Scientist: What is the target, and where does the binder sit?

Colleague: It is an ABM domain-containing protein from an unclassified Lentisphaerota bacterium. The binder, a nanobody, is modelled against a patch of helices, strand and loop. All structures and binding effects here are computed and would need testing in the laboratory.

Scientist: The target sequence is: MSDKDMITLVVPIRSRSDKKDAVRKRLVELAGQTVKEEGNICYNVHEEVAAPGDFIIYEKWKNQSALDFHMEQEYLKSFLSDGTELLREEIKGIFCKSLN

The starting nanobody is: QVQLVESGGGSVQAGGSLRLSCVASGDVPSLLNGGWFRQAPGKEREGVAALRVRSGKTYYADSVKGRFTVSLDNAKNTVYLQMNSLKPEDTALYYCAASTEYLYNLLSARSWDYWGQGTQVTVSA

Here is the predicted structure of the unmutated complex.
């Protein structure tokens, strides 16, 4: 596996104030399924200490095809379909270059 | 900053075809997504067609599947929308959009960073 093909993605998730417990549960479940994907290197969910209900996911994927496969999974699509009800912002990811 | 300019709109009879172009110019960042949205009078802006630049994957609203095709000429920083078998219901102001972030819902207007001014498409019965 070449480091040049590897994808690092940082994903903020902003729950609605009355939905933070539900989102926390859904993200833990999503992570549990995602780490079983052959192309997933890591999928770590964090909650901001000073802002409960605001999360950050740190993700690494073997290549673009691995991320594309992830985006087609029914458990991810199911979570995204509830986004308007659960989240105050659309989910967006930031591609990052690993410096170490 | 990047500027998005649409062209190719116009009037056509039902069953006809149009091809929209969207050129990105100015200080063009590394775009990850390109897409087309539309807004008819009294309606919310809705996603029509979108693509991921890196993978080439495309996404379409159910109402346009099989009739519209989104494509990219990366060398020209241009995204196209080929619209075939047009219906009066396709009448709308069509907007080009682009993003530098990885989008999870490409047909949601709230996700996108950059917008063109729009080009009118009118389809007569």
């Amino acid at each position: 596996m070449s480091d040049k093909d590897m994808i690092t993605l940082v994903v903020p998730i902003r729950s609605r104030s009355d939905k933070k417990d539900a989102v926390r549960k859904r993200l833990v479940e999503l992570a549990g399924q995602t780490v079983k994907e052959e192309g997933n290197i890591c999928y770590n969910v964090h909650e901001e200490v000073a802002a409960p209900g605001d999360f950050i996911i740190y993700e690494k994927w073997k290549n673009q095809s691995a991320l594309d496969f992830h985006m087609e999974q029914e458990y991810l699509k199911s979570f995204l379909s509830d986004g308007t009800e659960l989240l105050r912002e659309e989910i967006k990811g930031i591609f990052c270059k690993s410096l170490n | 900053q990047v500027q998005l300019v649409e062209s190719g709109g116009g009037s056509v009879q039902a069953g006809g075809s149009l091809r929209l172009s969207c050129v990105a110019s100015g200080d063009v960042p590394s775009l990850l997504n390109g897409g087309w949205f539309r807004q008819a009078p009294g309606k919310e802006r809705e996603g029509v067609a979108a693509l991921r630049v890196r993978s080439g994957k495309t996404y379409y609203a159910d109402s346009v599947k099989g009739r519209f095709t989104v494509s990219l000429d990366n060398a020209k920083n241009t995204v196209y929308l080929q619209m075939n078998s047009l219906k009066p219901e396709d009448t709308a102001l069509y907007y080009c959009a682009a993003s530098t972030e990885y989008l999870y819902n490409l047909l949601s207007a709230r996700s996108w960073d950059y917008w063109g001014q729009g080009t009118q498409v009118t389809v007569s019965a």

Numbering is sequential along each chain, not by an antibody scheme. What does Leu103Pro in CDR3 do?

Colleague: Predicted binding is reduced. Leucine rests against target Lys92, which proline only grazes. Binder Tyr104 gains a backbone hydrogen bond to target Ile91, but binder Tyr104 and Ser111 lose contacts with Lys92, and binder Arg54 loses its hydrogen bond to target Gln64.

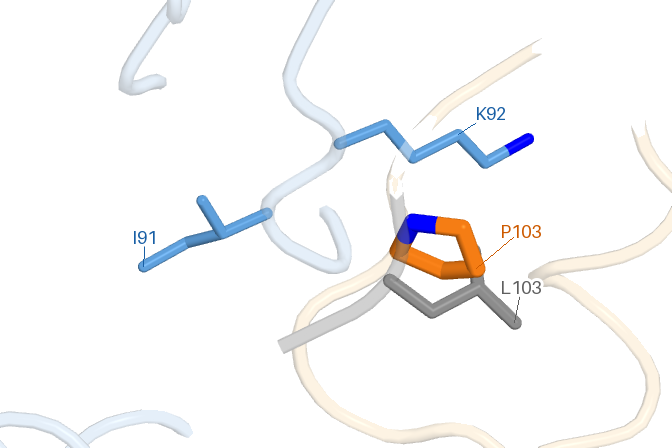
Leu103Pro near target Ile91 and Lys92, with the old side chain gray, the new orange and the target blue. Each close-up shows one of several predicted models, with close polar atoms joined by dashes; the text goes by what most predictions agree on, which may be fewer bonds.

Scientist: What about Asn105Asp, Arg110Leu and Ser111Thr together?

Colleague: This variant scores below the start. Leu110 and Thr111 lean on target Glu90, Thr111 keeps the backbone bond to target Lys92, and Asp105 makes no lasting contact. Shifting the charge negative near Glu90 may hurt, though no change is isolated.

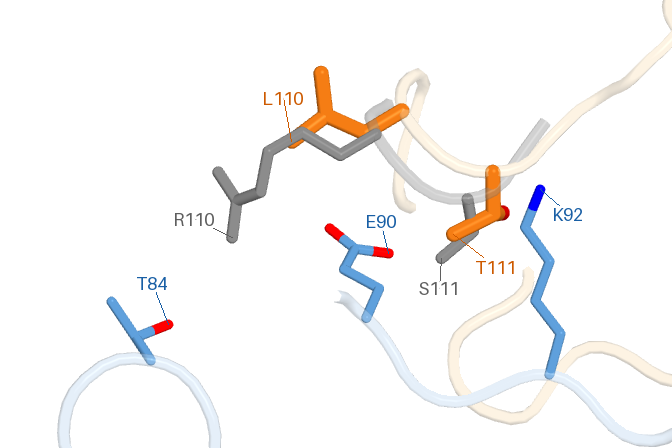
Ser111Thr and Arg110Leu with target Thr84, Glu90 and Lys92.

Scientist: And Tyr102Leu?

Colleague: Predicted affinity increases, making this the current lead. Like tyrosine, leucine nestles against target Leu9, Leu67, Met71 and Phe95 and bonds backbone to backbone with target Gly93. It may fit this hydrophobic pocket more comfortably, even though binder Arg54 loses its hydrogen bond to target Gln64 and its contact with Phe95.

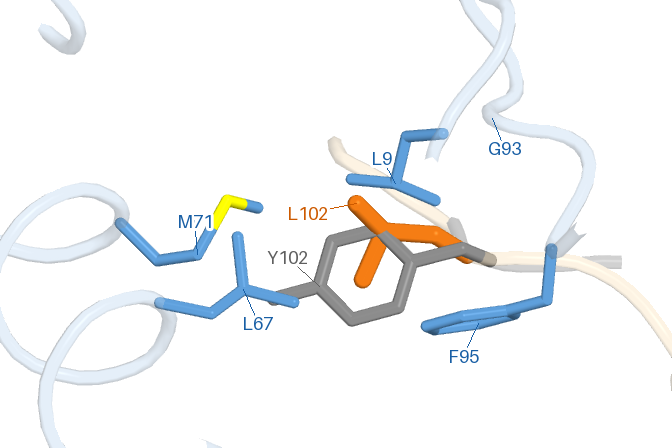
Tyr102Leu among target Leu9, Leu67, Met71, Gly93 and Phe95.

Scientist: How does Glu101Lys fare?

Colleague: Predicted binding is essentially unchanged, so the lead stands. Lysine still lies against target Lys92, but the salt bridge goes, as do the bonds from binder Ser111 and Asp113 to that residue. The charge pairing seems dispensable.

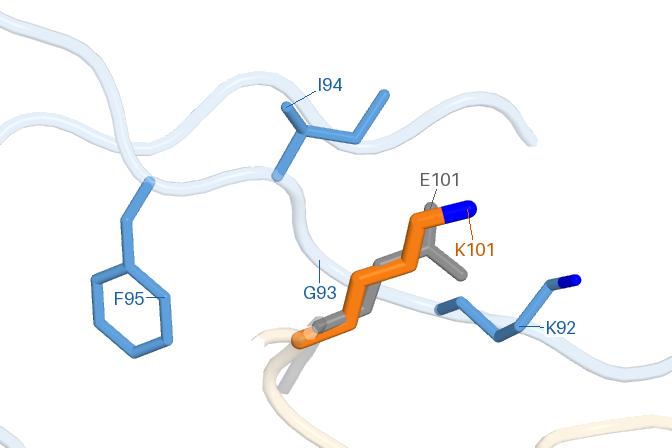
Glu101Lys beside target Lys92, Gly93, Ile94 and Phe95.

Scientist: And Arg54Lys, in CDR2?

Colleague: It scores level with the current lead and is not kept. Lysine preserves the length and charge approximately, though it only brushes target Gln64, where arginine sits snugly.

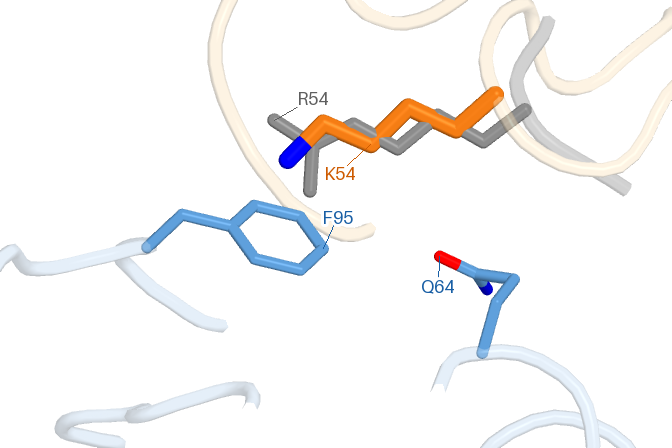
Arg54Lys near target Gln64 and Phe95.

Scientist: What of Lys57Arg, Tyr104Phe and Ala109Val?

Colleague: The combination is predicted to bind worse. Arg57 gains a salt bridge to target Glu72, Phe104 keeps tyrosine's contacts, and position 109 stays clear of the target. These contacts don't explain the decline.

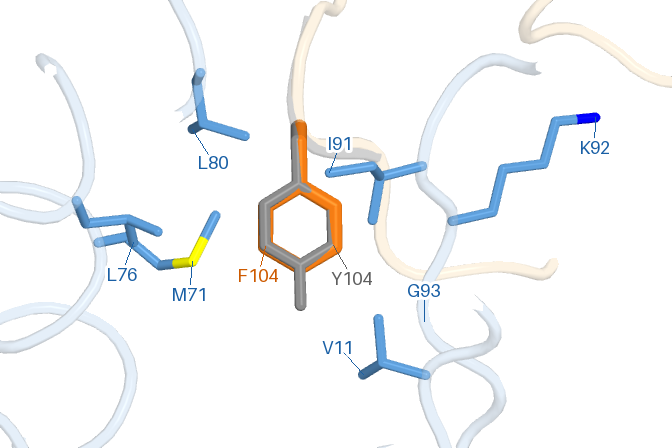
Tyr104Phe with target Val11, Met71, Leu80, Ile91 and Lys92.

Scientist: What does Arg110His do?

Colleague: Predicted affinity holds steady, and arginine stays. Histidine gives up the salt bridge to target Glu90, perhaps offset by new hydrogen bonds from binder Ser111 to Glu90 and binder Arg54 to target Gln64.

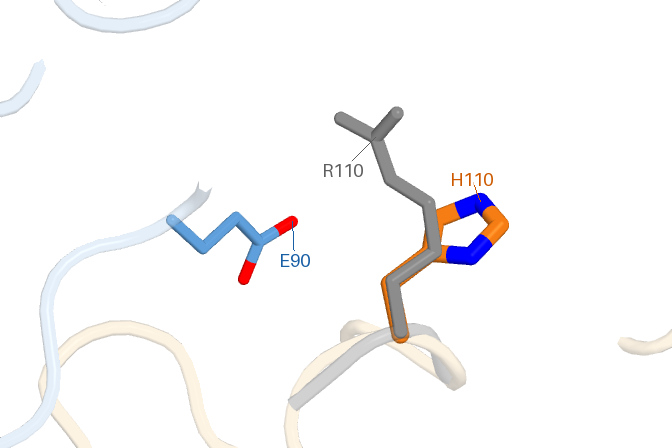
Arg110His beside target Glu90.

Scientist: And Tyr104Val?

Colleague: Predicted binding is sharply reduced, and the nanobody cannot be placed reliably. Tyrosine's ring reaches target Val11, Met71, Leu80, Ile91 and Lys92. Valine is hydrophobic too, but probably too short to span that surface.

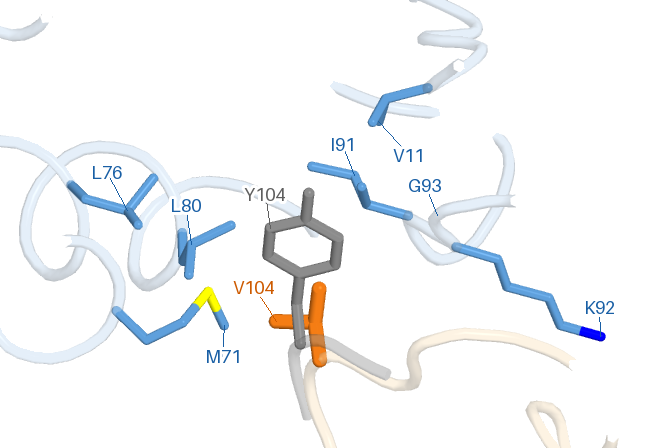
Tyr104Val with target Val11, Met71, Leu80, Ile91 and Lys92.

Scientist: How does Leu103Pro behave alongside Leu102?

Colleague: It scores far below the current lead. Binder Tyr104 gains contact with target Leu76 and a backbone bond to Ile91, but target Lys92 loses its close contacts with binder positions 103, 104 and 111. Proline's rigid backbone may reshape the loop.

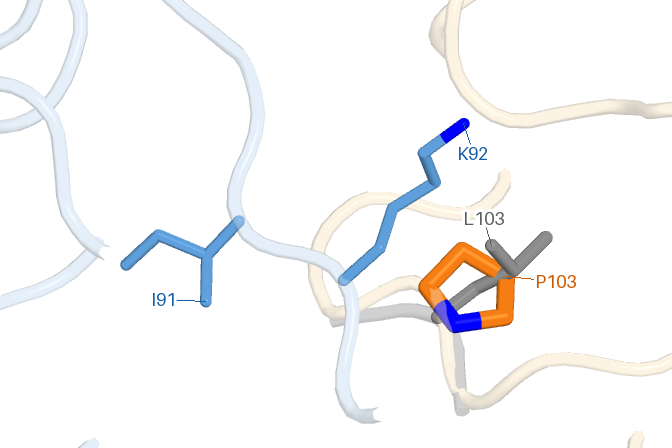
Leu103Pro near target Ile91 and Lys92.

Scientist: What about Leu102Ser?

Colleague: It is strongly disfavored by the calculation, with no dependable binding geometry. Small, polar serine would presumably leave the pocket between target Leu9, Leu67, Met71 and Phe95 unfilled.

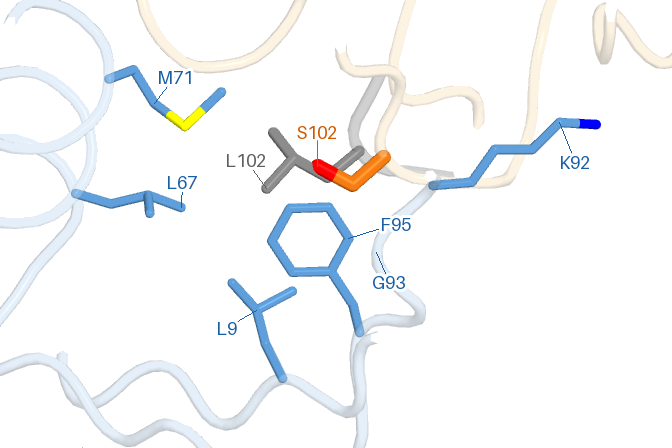
Leu102Ser laid onto the earlier design's pose, with target Leu9, Leu67, Met71 and Phe95.

Scientist: And Leu32Glu in CDR1, with Glu101Lys and Tyr104Phe?

Colleague: Predicted binding is improved, and all three carry forward. Glu32 keeps leucine's contact with target Phe95, which binder Arg54 also regains. Lys101 trades the salt bridge for added contact with target Ile94. Phe104 loses target Val11 but retains the ring's other neighbors, suggesting the hydroxyl is optional. No single change can take the credit.

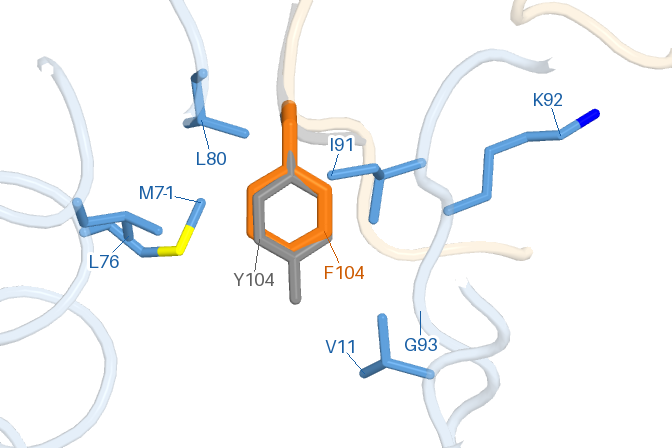
Tyr104Phe with target Val11, Met71, Leu80, Ile91 and Lys92.

Scientist: What does Leu103Pro do in this background?

Colleague: Predicted affinity decreases steeply. Binder Phe104 gains the backbone bond to target Ile91, but it and position 103 slip from target Lys92, while binder Leu102 leaves target Met71. Proline seems to disturb both neighbors.

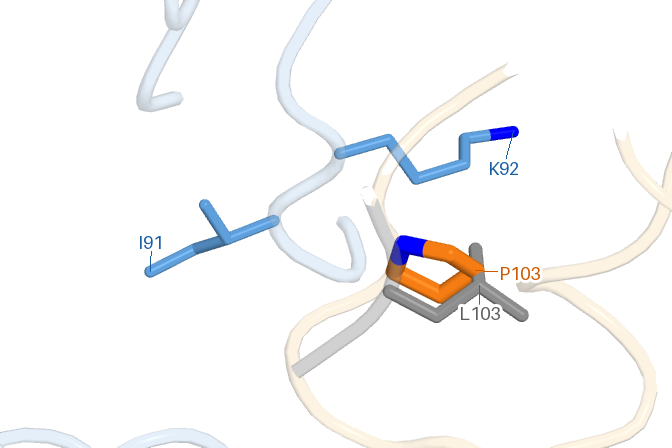
Leu103Pro beside target Ile91 and Lys92.

Scientist: How about Arg54Val, Ser55Lys and Asp113Glu?

Colleague: Together they score below the current lead. Lys55 gains a salt bridge to target Asp68 and a hydrogen bond to target Ser65. However, Val54 keeps only target Gln64, losing Phe95, and Glu113 drifts from target Lys92. The losses may outweigh the new bonds.

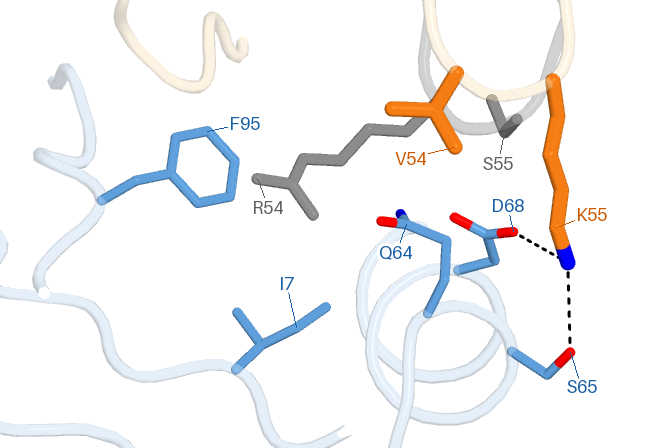
Arg54Val and Ser55Lys with target Gln64, Ser65, Asp68 and Phe95.

Scientist: And Ser55Arg, Tyr59Glu and Leu102Asn?

Colleague: This variant is predicted to bind much worse, and its placement is uncertain. Ser55 and Tyr59 only skim the target in the lead, so I suspect polar asparagine in the hydrophobic pocket. That matches the serine result, though it isn't isolated here.

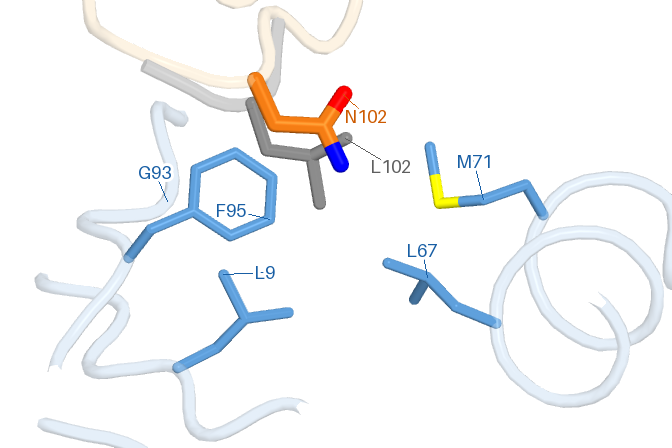
Leu102Asn overlaid on the earlier design's pose, with target Leu9, Leu67, Met71 and Phe95.

Scientist: What of Ser55Tyr, Phe104Gly and Ser111Arg?

Colleague: Predicted binding is greatly reduced, with no trustworthy complex. Glycine removes the ring lying against target Met71, Leu80 and Ile91. That is the likeliest cause, given the valine result, although either bulky replacement for serine could contribute.

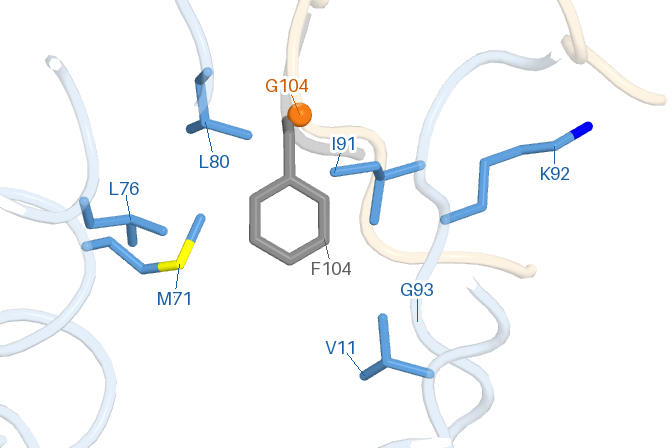
Phe104Gly overlaid on the earlier design's pose, with target Met71, Leu80 and Ile91.

Scientist: What happens with Ser111Asp?

Colleague: The calculation disfavors it. Aspartate turns a glancing contact with target Lys92 into a salt bridge, but sits near the like charge of target Glu90. Binder Leu102 also loses target Leu67, and binder Leu103 loses Lys92. Repulsion and looser packing plausibly outweigh the bridge.

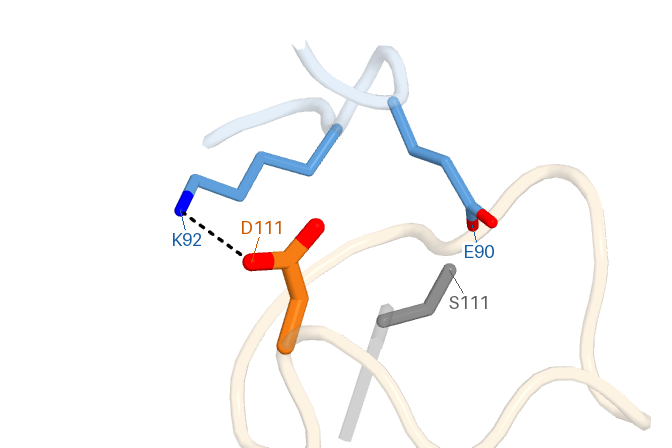
Ser111Asp with target Glu90 and Lys92.

Scientist: And Lys57Arg alone?

Colleague: Predicted binding is about the same, so lysine remains. Either positive side chain forms the salt bridge with target Glu72.

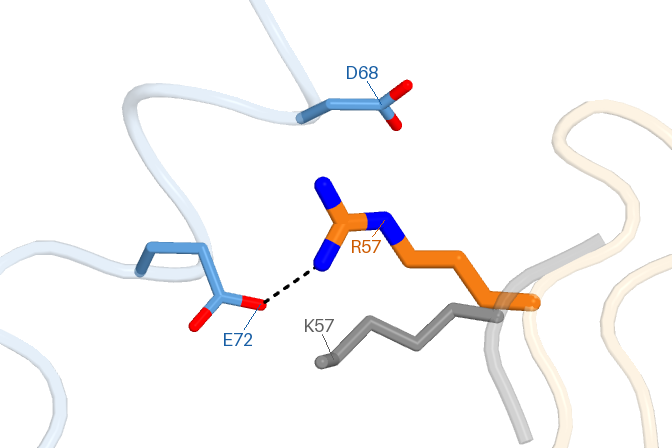
Lys57Arg near target Asp68 and Glu72.

Scientist: What about Asn33Ala?

Colleague: It scores above the current lead and replaces it. Neither side chain steadily touches the target, so contacts offer no explanation. An effect on the nanobody's own loop shape is possible.

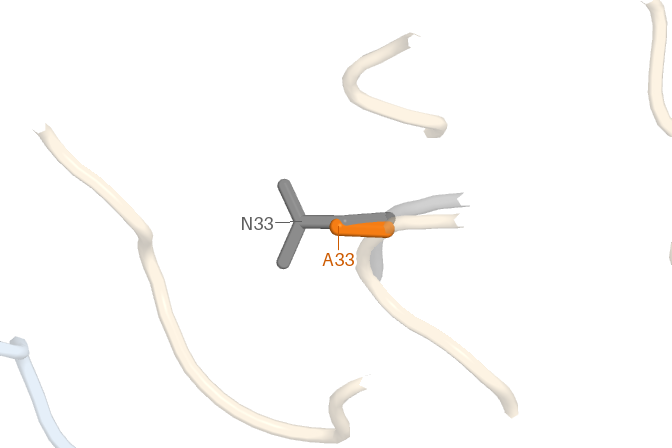
Asn33Ala, with no target residue close enough to draw.

Scientist: And Arg54Leu?

Colleague: Predicted affinity decreases. Arginine lies along target Gln64 and Phe95, whereas leucine only grazes Gln64. Since lysine was tolerated in an earlier lead, length or positive charge may matter here.

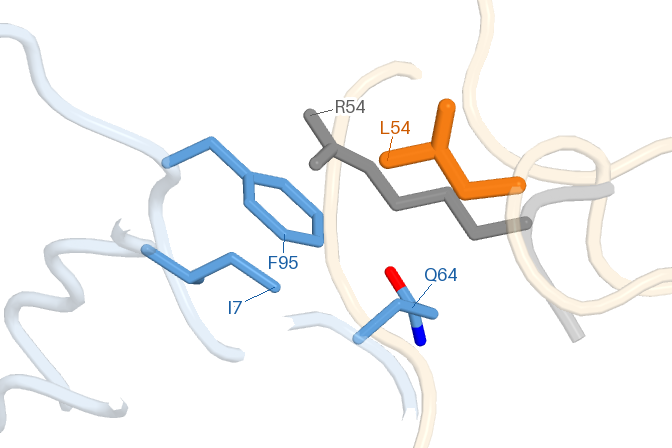
Arg54Leu near target Ile7, Gln64 and Phe95.

Scientist: Which design comes out best overall?

Colleague: The one carrying Leu32Glu, Asn33Ala, Glu101Lys, Tyr102Leu and Tyr104Phe. It is predicted to bind far better than the start, with a confidently modelled interface.

Its sequence is: QVQLVESGGGSVQAGGSLRLSCVASGDVPSLEAGGWFRQAPGKEREGVAALRVRSGKTYYADSVKGRFTVSLDNAKNTVYLQMNSLKPEDTALYYCAASTKLLFNLLSARSWDYWGQGTQVTVSA

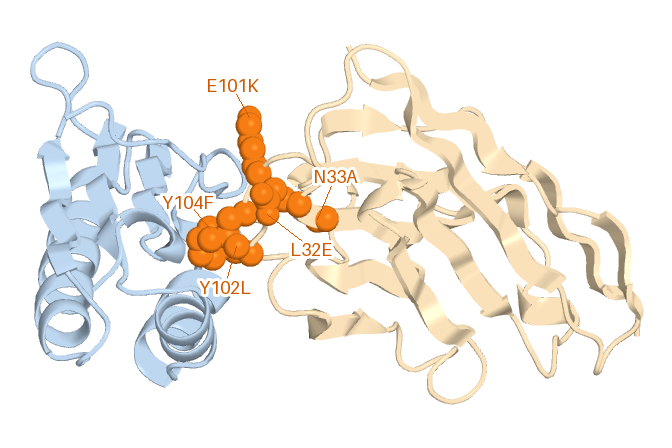
The final complex, with the target pale blue, the binder pale orange and side chains that differ from the start as orange spheres.

Scientist: So what does this target want from a binder?

Colleague: The predictions favor a hydrophobic core in CDR3. Binder position 102 suits leucine, set among target Leu9, Leu67, Met71 and Phe95, with its backbone bonded to Gly93. Position 104 needs a large side chain, with either tyrosine or phenylalanine covering target Met71, Leu80 and Ile91. Between them, Leu103 rests on target Lys92.

At the rim, the predictions favor a long, positive residue at binder position 54 and alanine over asparagine at 33, and accept lysine or arginine at 57, facing target Glu72. They disfavor small or polar residues at 102, small ones at 104, proline at 103 and aspartate at 111, near target Glu90. Adding a salt bridge is not enough to raise predicted affinity, and keeping the hydrophobic core filled appears to matter more.